# Tuning a minibinder for a DUF2442 domain-containing protein

The target is a DUF2442 domain-containing protein from Pseudomonadota.

Target sequence: MRDVIPLPGYRLAVRFHDGTAGTVDMAAMITAPTAGVFARLRDPAEFARVHVLYGVVTWPGEIDLAPDAMHDALAATGEWVLAA

Starting binder sequence: HRRYISDRELSRLLRAIFRGLRREAERAGVPELSKEERRREMKRAGREYAREKGLSEDLIDDEFVDALDRYVESRRYDYAGQVRRGMREFFDRR

Here is the predicted structure of the unmutated complex.
Amino acid sequence: MRDVIPLPGYRLAVRFHDGTAGTVDMAAMITAPTAGVFARLRDPAEFARVHVLYGVVTWPGEIDLAPDAMHDALAATGEWVLAA
Amino acid sequence: HRRYISDRELSRLLRAIFRGLRREAERAGVPELSKEERRREMKRAGREYAREKGLSEDLIDDEFVDALDRYVESRRYDYAGQVRRGMREFFDRR
Repeated sequence: MRDVIPLPGYRLAVRFHDGTAGTVDMAAMITAPTAGVFARLRDPAEFARVHVLYGVVTWPGEIDLAPDAMHDALAATGEWVLAA
Repeated sequence: HRRYISDRELSRLLRAIFRGLRREAERAGVPELSKEERRREMKRAGREYAREKGLSEDLIDDEFVDALDRYVESRRYDYAGQVRRGMREFFDRR
């Protein structure tokens, strides 16, 4: 994972080193009652703390997104919508 | 202890090592570990995984760490892709 930028509406713009890039939409997953540890990210200040750590999209507190699943979804359609 | 590692086991080993690196960097409050720190953590986390899975800890030696650290130093990797393929080639050559 090369870059991640938080966008409005619980979205991320991401880019991989191989040129694969697109949008991750976390709104449905974060706002669902089943969000678990991701519920913390409902706070915009917490969501904005996203960064890349050793190639993985990460928030403080060991909250992260699977890079394999992200890459496959973006390569296929340019978008990854996380379900509730 | 087994000295063969399947593709699935290799993926899990690398995930365990990279998780160890992330945890150590977060604990230390730094964006990246020093070369000495990350090499030490790669060996520790890799050998812990090997022990838990019945793999020989000798698979996680200084040559392994050198090979893996080349990918980390380059910063030109996606965890799921080039690192896994390169480390498969490393194991197939030994």

All structures and binding effects described here are computed predictions, and none has been measured.

## 1. p.Arg76Thr

Would you class p.Arg76Thr as affinity-enhancing, affinity-reducing or affinity-neutral? It is predicted to be affinity-neutral.

The substitution trades a long, positive side chain in a binder loop for a short, uncharged one. Neither version settles into a reliable position on the target, so there are no contacts to compare. The starting design stays.

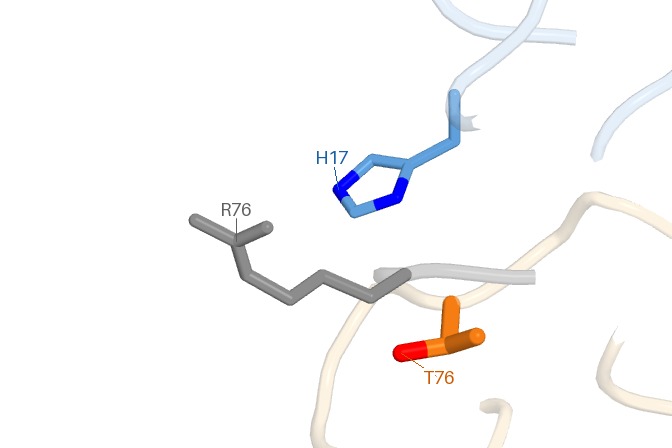
The p.Arg76Thr site, with the old side chain in gray, the new one in orange and target His17 in blue. Dashes in these pictures mark polar contacts in a single prediction; the description keeps to bonds found in a majority of the models.

## 2. p.Asp78Asn

What happens to binding when the binder carries p.Asp78Asn? It is predicted to deteriorate.

Asparagine keeps roughly the shape of this loop aspartate but drops its negative charge. The charge may therefore be useful, although neither design docks convincingly enough to show why. Asp78 is kept.

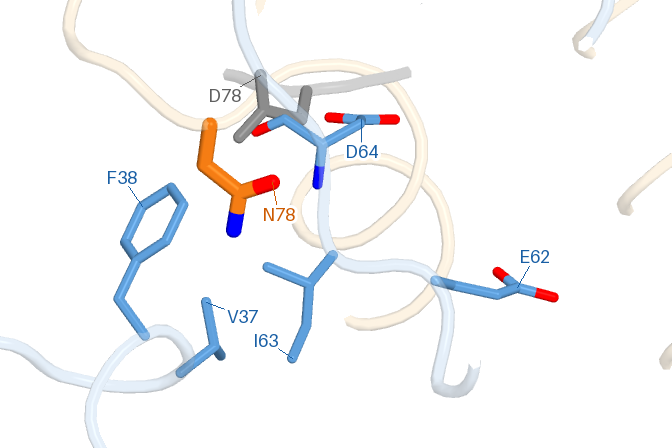
The p.Asp78Asn site with target Val37, Phe38, Glu62, Ile63 and Asp64, the old binder overlaid on the new pose.

## 3. p.Asp78Ile

Does p.Asp78Ile reduce binding to the target? Yes, modelled binding falls.

This round puts a branched hydrocarbon at the same loop position. The binder's placement remains uncertain, so contacts cannot explain the loss, and the starting sequence is still the best design so far.

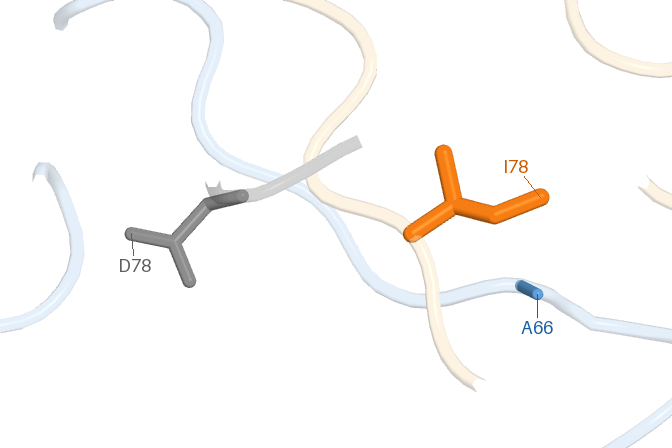
The p.Asp78Ile site with target Ala66, the old binder overlaid on the new pose.

## 4. p.Glu26Gln

Would p.Glu26Gln make a stronger or weaker binder? Stronger, according to the prediction.

The binder now takes up a credible position, with Gln26 in its first helix resting against target Leu53 and Glu62. A glutamate here would bring its negative charge close to that of target Glu62. Glutamine has a similar reach and is neutral, so relief of repulsion is a plausible explanation. The substitution is carried forward.

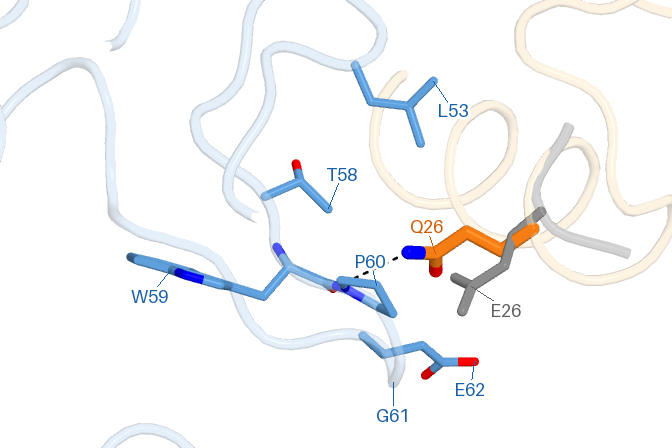
The p.Glu26Gln site with target Leu53 and the stretch from Thr58 to Glu62.

## 5. p.Phe18Tyr

What does p.Phe18Tyr do to the interaction with the target? It loosens the modelled interaction.

In the best design so far, Phe18 in the binder's first helix lies against target Tyr54. Tyrosine adds only a hydroxyl, yet the binder can no longer be placed reliably. The site may lack room or a hydrogen-bonding partner for that polar tip. Phe18 stays.

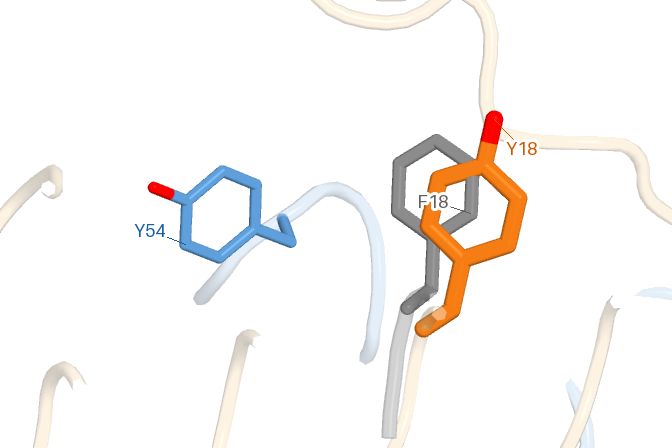
The p.Phe18Tyr site beside target Tyr54.

## 6. p.Leu21Gly

Is p.Leu21Gly likely to enhance affinity, reduce it or leave it alone? It reduces predicted affinity sharply.

Binder Leu21, about a helical turn from Phe18, also presses on target Tyr54. With glycine, no dependable docking remains. Glycine removes the hydrophobic side chain and makes a helix more flexible, and either effect could contribute. Leu21 is retained.

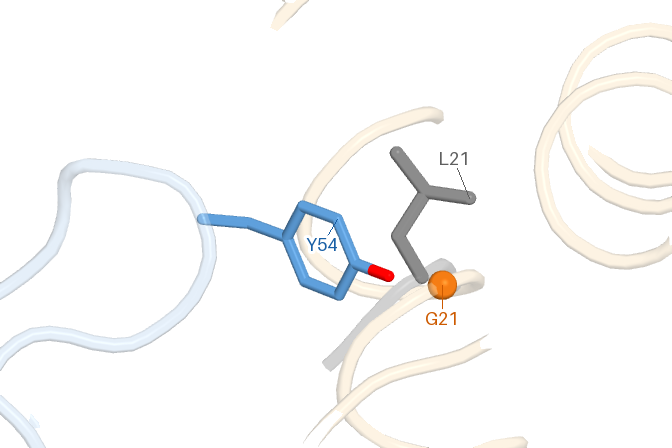
The p.Leu21Gly site with target Tyr54, the variant superimposed on the earlier design's pose.

## 7. p.Gln26Arg

How does binding respond to p.Gln26Arg? It is expected to worsen.

Binder Gln26 touches target Leu53 and Glu62, so a positive charge might look attractive here. With arginine, however, the binding arrangement becomes uncertain. Glutamine outperforms both glutamate and arginine, which suggests that a neutral amide of this length fits better than a charged group. Gln26 remains.

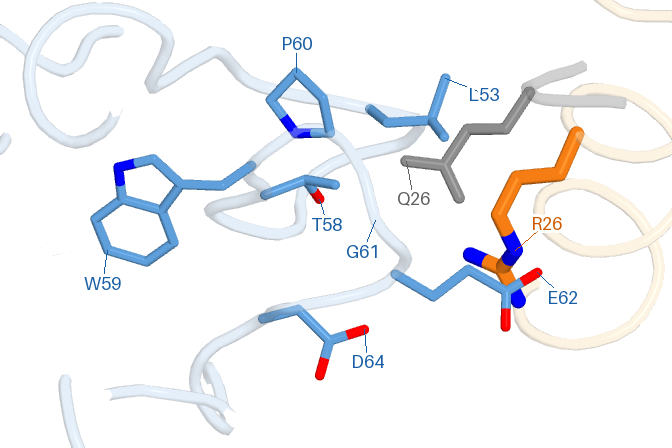
The p.Gln26Arg site with target Leu53, Thr58 to Glu62, and Asp64.

## 8. p.Ala80Pro

Does p.Ala80Pro reduce binding? No, it greatly increases predicted binding.

Ala80, at the start of the binder's fourth helix, contacts target Pro67, Asp68 and His71. Proline keeps the contacts with Pro67 and Asp68. Nearby, binder Tyr79 gains packing against target Val56, while binder Tyr77 loses a hydrogen bond to the backbone of target Tyr54.

Proline restricts the backbone and is often comfortable at the beginning of a helix. It may steady the junction with the preceding loop and help position Tyr79. The substitution joins Gln26 in the best design so far.

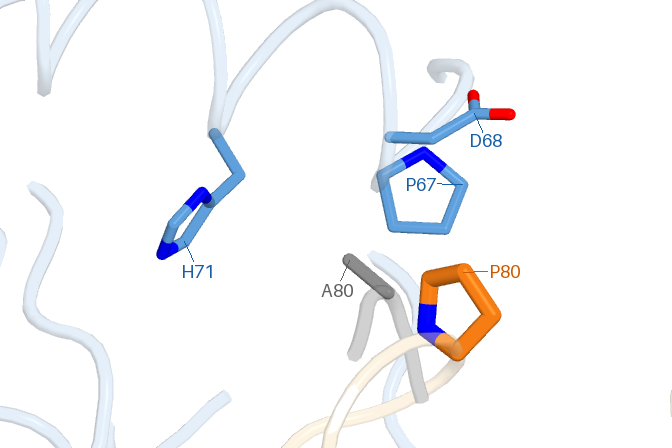
The p.Ala80Pro site with target Pro67, Asp68 and His71.

## 9. p.Val30Pro

With p.Val30Pro, would you call the binder stronger or weaker? The prediction is weaker.

Neither residue at this binder loop position has a lasting contact with the target. Elsewhere, binder Arg38 comes against target Tyr54, and binder Arg76 leaves target His17. The effect seems indirect, perhaps through a change in loop shape, but the contacts do not settle the cause. Val30 stays.

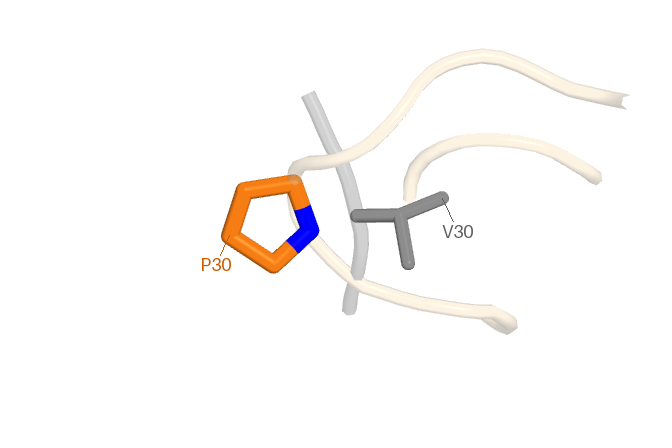
The p.Val30Pro site, with no target residue near enough to draw.

## 10. p.Asp78Leu

What effect does p.Asp78Leu have on the interaction? It loosens the computed interaction severely.

In the best design so far, binder Asp78 hydrogen-bonds to the backbone of target Met1, His17 and Asp18 and nestles against Phe16 and His17, despite the nearby negative charge of target Asp18. Leucine's side chain cannot form such bonds, and the variant has no well-defined placement.

Asparagine and isoleucine also do worse in the starting design, so the likely requirement is a compact carboxylate that accepts hydrogen bonds from backbone amides. Asp78 is kept.

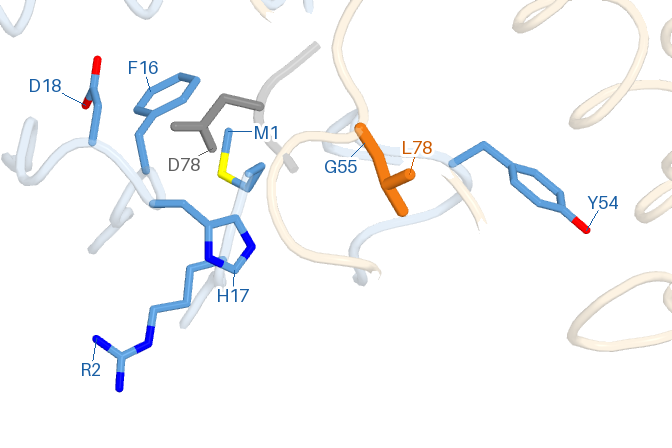
The p.Asp78Leu site with target residues including Met1, Phe16, His17 and Asp18, the variant superimposed on the earlier design's pose.

## 11. p.Tyr77Arg

Is p.Tyr77Arg affinity-enhancing, affinity-reducing or affinity-neutral? It is predicted to be strongly affinity-reducing.

Binder Tyr77, in the same loop, lies against target Tyr54 and Gly55 and hydrogen-bonds to the Gly55 backbone. Its own backbone bonds to that of target Met1. Arginine holds no persistent contact.

Its neighbours change too: binder Arg76 loses target His17, and binder Tyr79 exchanges target Val56 for Phe16 and His71. The aromatic ring may thus help organise the whole loop. Tyr77 remains.

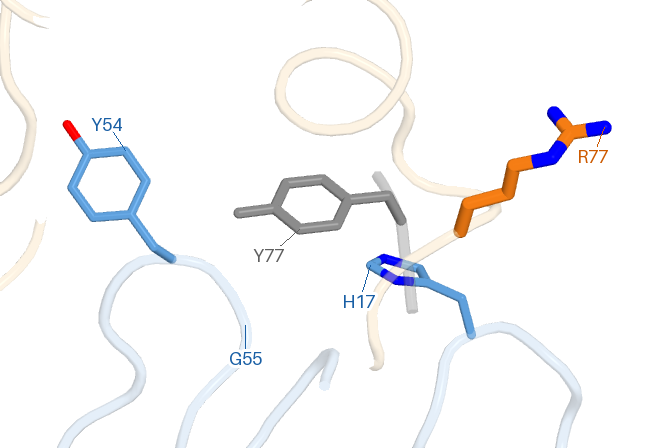
The p.Tyr77Arg site with target His17, Tyr54 and Gly55.

## 12. p.Gln82Asp

What happens to binding with p.Gln82Asp? It is predicted to improve.

Position 82, in the binder's fourth helix, makes no sustained target contact before or after. Binder Arg76 loses its packing against target His17, and binder Tyr77 loses its backbone bond with target Met1 and its contact with Tyr54.

These losses do not explain the gain. One possibility is that a negative charge near the helix's amino end stabilises the binder itself. Asp82 is carried forward with Gln26 and Pro80.

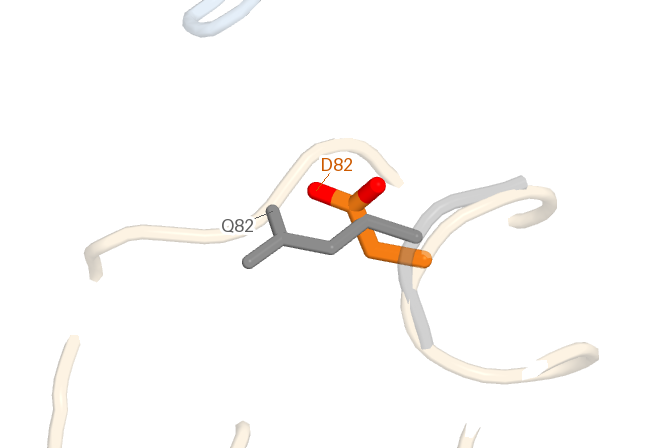
The p.Gln82Asp site, with no target residue close enough to appear.

## 13. p.Ala67Val

Does p.Ala67Val weaken binding? No, predicted binding holds.

Neither alanine nor valine at this position in the binder's third helix consistently reaches the target. The extra bulk appears to be tolerated without offering an advantage, so the best design so far keeps Ala67.

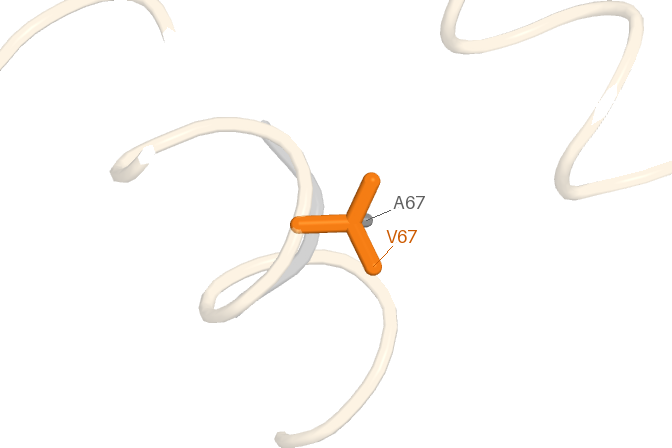
The p.Ala67Val site, with no target residue within drawing range.

## 14. p.Tyr79His

Would you expect a stronger or weaker binder from p.Tyr79His? Much weaker, as modelled.

The binder's loop residue Tyr79 rests on target Val56 and Pro67. Histidine keeps Pro67, touches Asp68 and His71 and hydrogen-bonds to Asp68, but gives up Val56. Binder Pro80 also loses target Pro67. Meanwhile, binder Arg38 and Tyr77 pick up target Tyr54, and Tyr77 regains its backbone bond with target Met1.

The new contacts apparently cannot replace the hydrophobic packing that the larger ring supports. Tyr79 is retained.

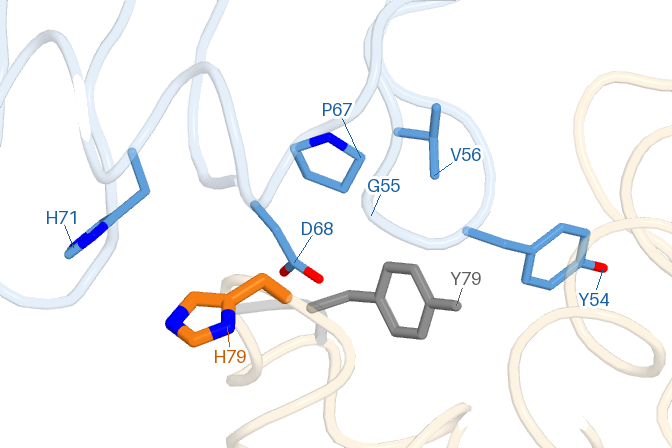
The p.Tyr79His site with target Tyr54 to Val56, Pro67, Asp68 and His71.

## 15. p.Phe18Ser

What does p.Phe18Ser do to the interaction? It is predicted to loosen it greatly.

Where binder Phe18 sits against target Tyr54, serine only grazes Tyr54 and Val56. Farther along the helix, binder Ala25 and Gln26 both lose target Leu53. Since tyrosine also fares worse here, the position seems to need a large side chain that is wholly nonpolar. Phe18 stays.

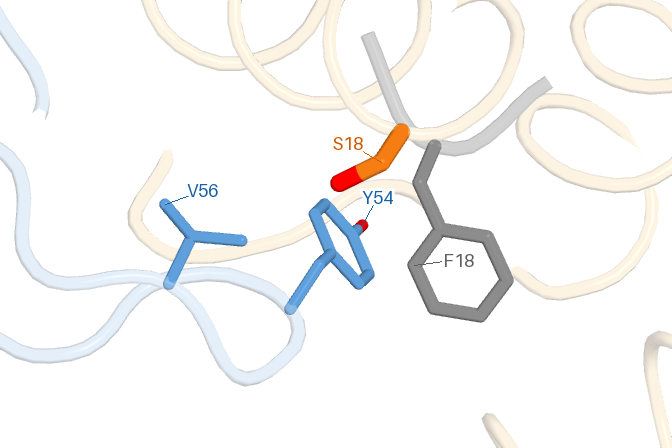
The p.Phe18Ser site with target Tyr54 and Val56.

## 16. p.Ala25Tyr

How would you categorise the effect of p.Ala25Tyr on affinity? It is computed to be strongly affinity-reducing.

Both residues touch target Leu53 from the binder's first helix. With tyrosine, though, binder Gln26 loses Leu53, and the backbone of binder Leu33 loses its hydrogen bond to target Tyr54. Binder Tyr77 regains contacts with target Met1 and Tyr54, which does not compensate. The bulky ring probably crowds a spot that suits a methyl group, and Ala25 is kept.

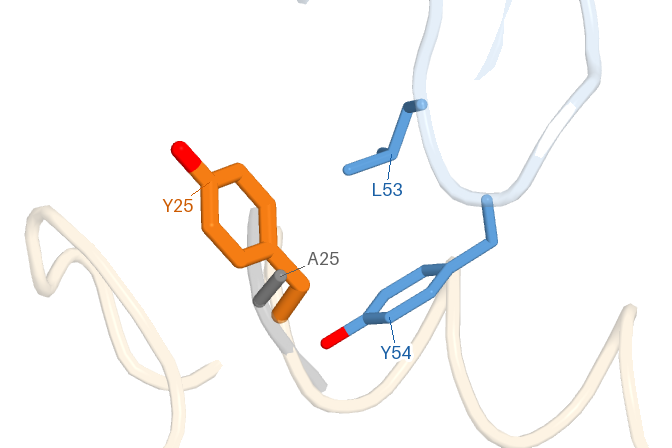
The p.Ala25Tyr site with target Leu53 and Tyr54.

## What this target wants from a binder

The best design overall carries p.Glu26Gln, p.Ala80Pro and p.Gln82Asp. It is predicted to bind far better than the start, with a confidently modelled interface.

Final sequence: HRRYISDRELSRLLRAIFRGLRREAQRAGVPELSKEERRREMKRAGREYAREKGLSEDLIDDEFVDALDRYVESRRYDYPGDVRRGMREFFDRR

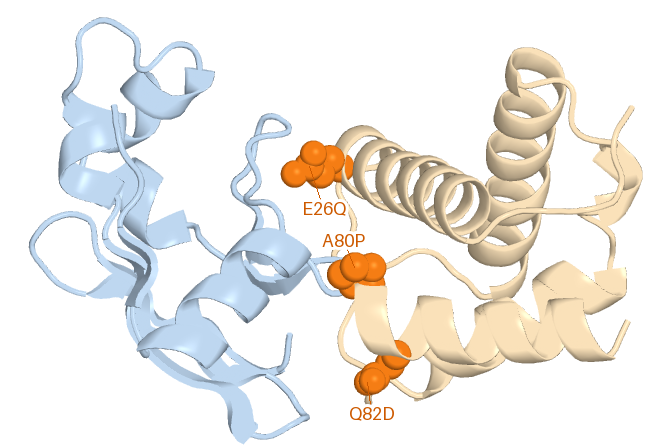
The whole final complex, with the target in pale blue, the binder in pale orange and the side chains that differ from the start as orange spheres.

The predictions favor nonpolar packing around target Leu53, Tyr54 and Val56. Binder Phe18, Leu21 and Val72 meet Tyr54, which also hydrogen-bonds to the backbone of binder Leu33, and the small Ala25 fits against Leu53. Binder Arg22 lies across this patch and forms a salt bridge with target Asp64, while binder Arg23 pairs with target Glu62, though neither arginine is varied here. Binder position 26 does best with neutral glutamine, which in the final design hydrogen-bonds to the backbone of target Trp59 and Glu62.

The binder's other main contact region runs from Arg75, whose backbone bonds to target His17, to Pro80. Here the predictions favor the carboxylate of Asp78 against the backbone of target Met1, His17 and Asp18, the aromatic Tyr79 on target Val56 and Pro67, and the rigid Pro80 beside target Pro67 and Asp68. Binder Tyr77 and Asp82 are also favored, possibly for their effect on local structure.

Predicted binding suffers with a hydroxyl-bearing residue at binder position 18, glycine at 21, a bulky ring at 25, either charge at 26, proline at 30, arginine at 77, an uncharged residue at 78 or histidine at 79.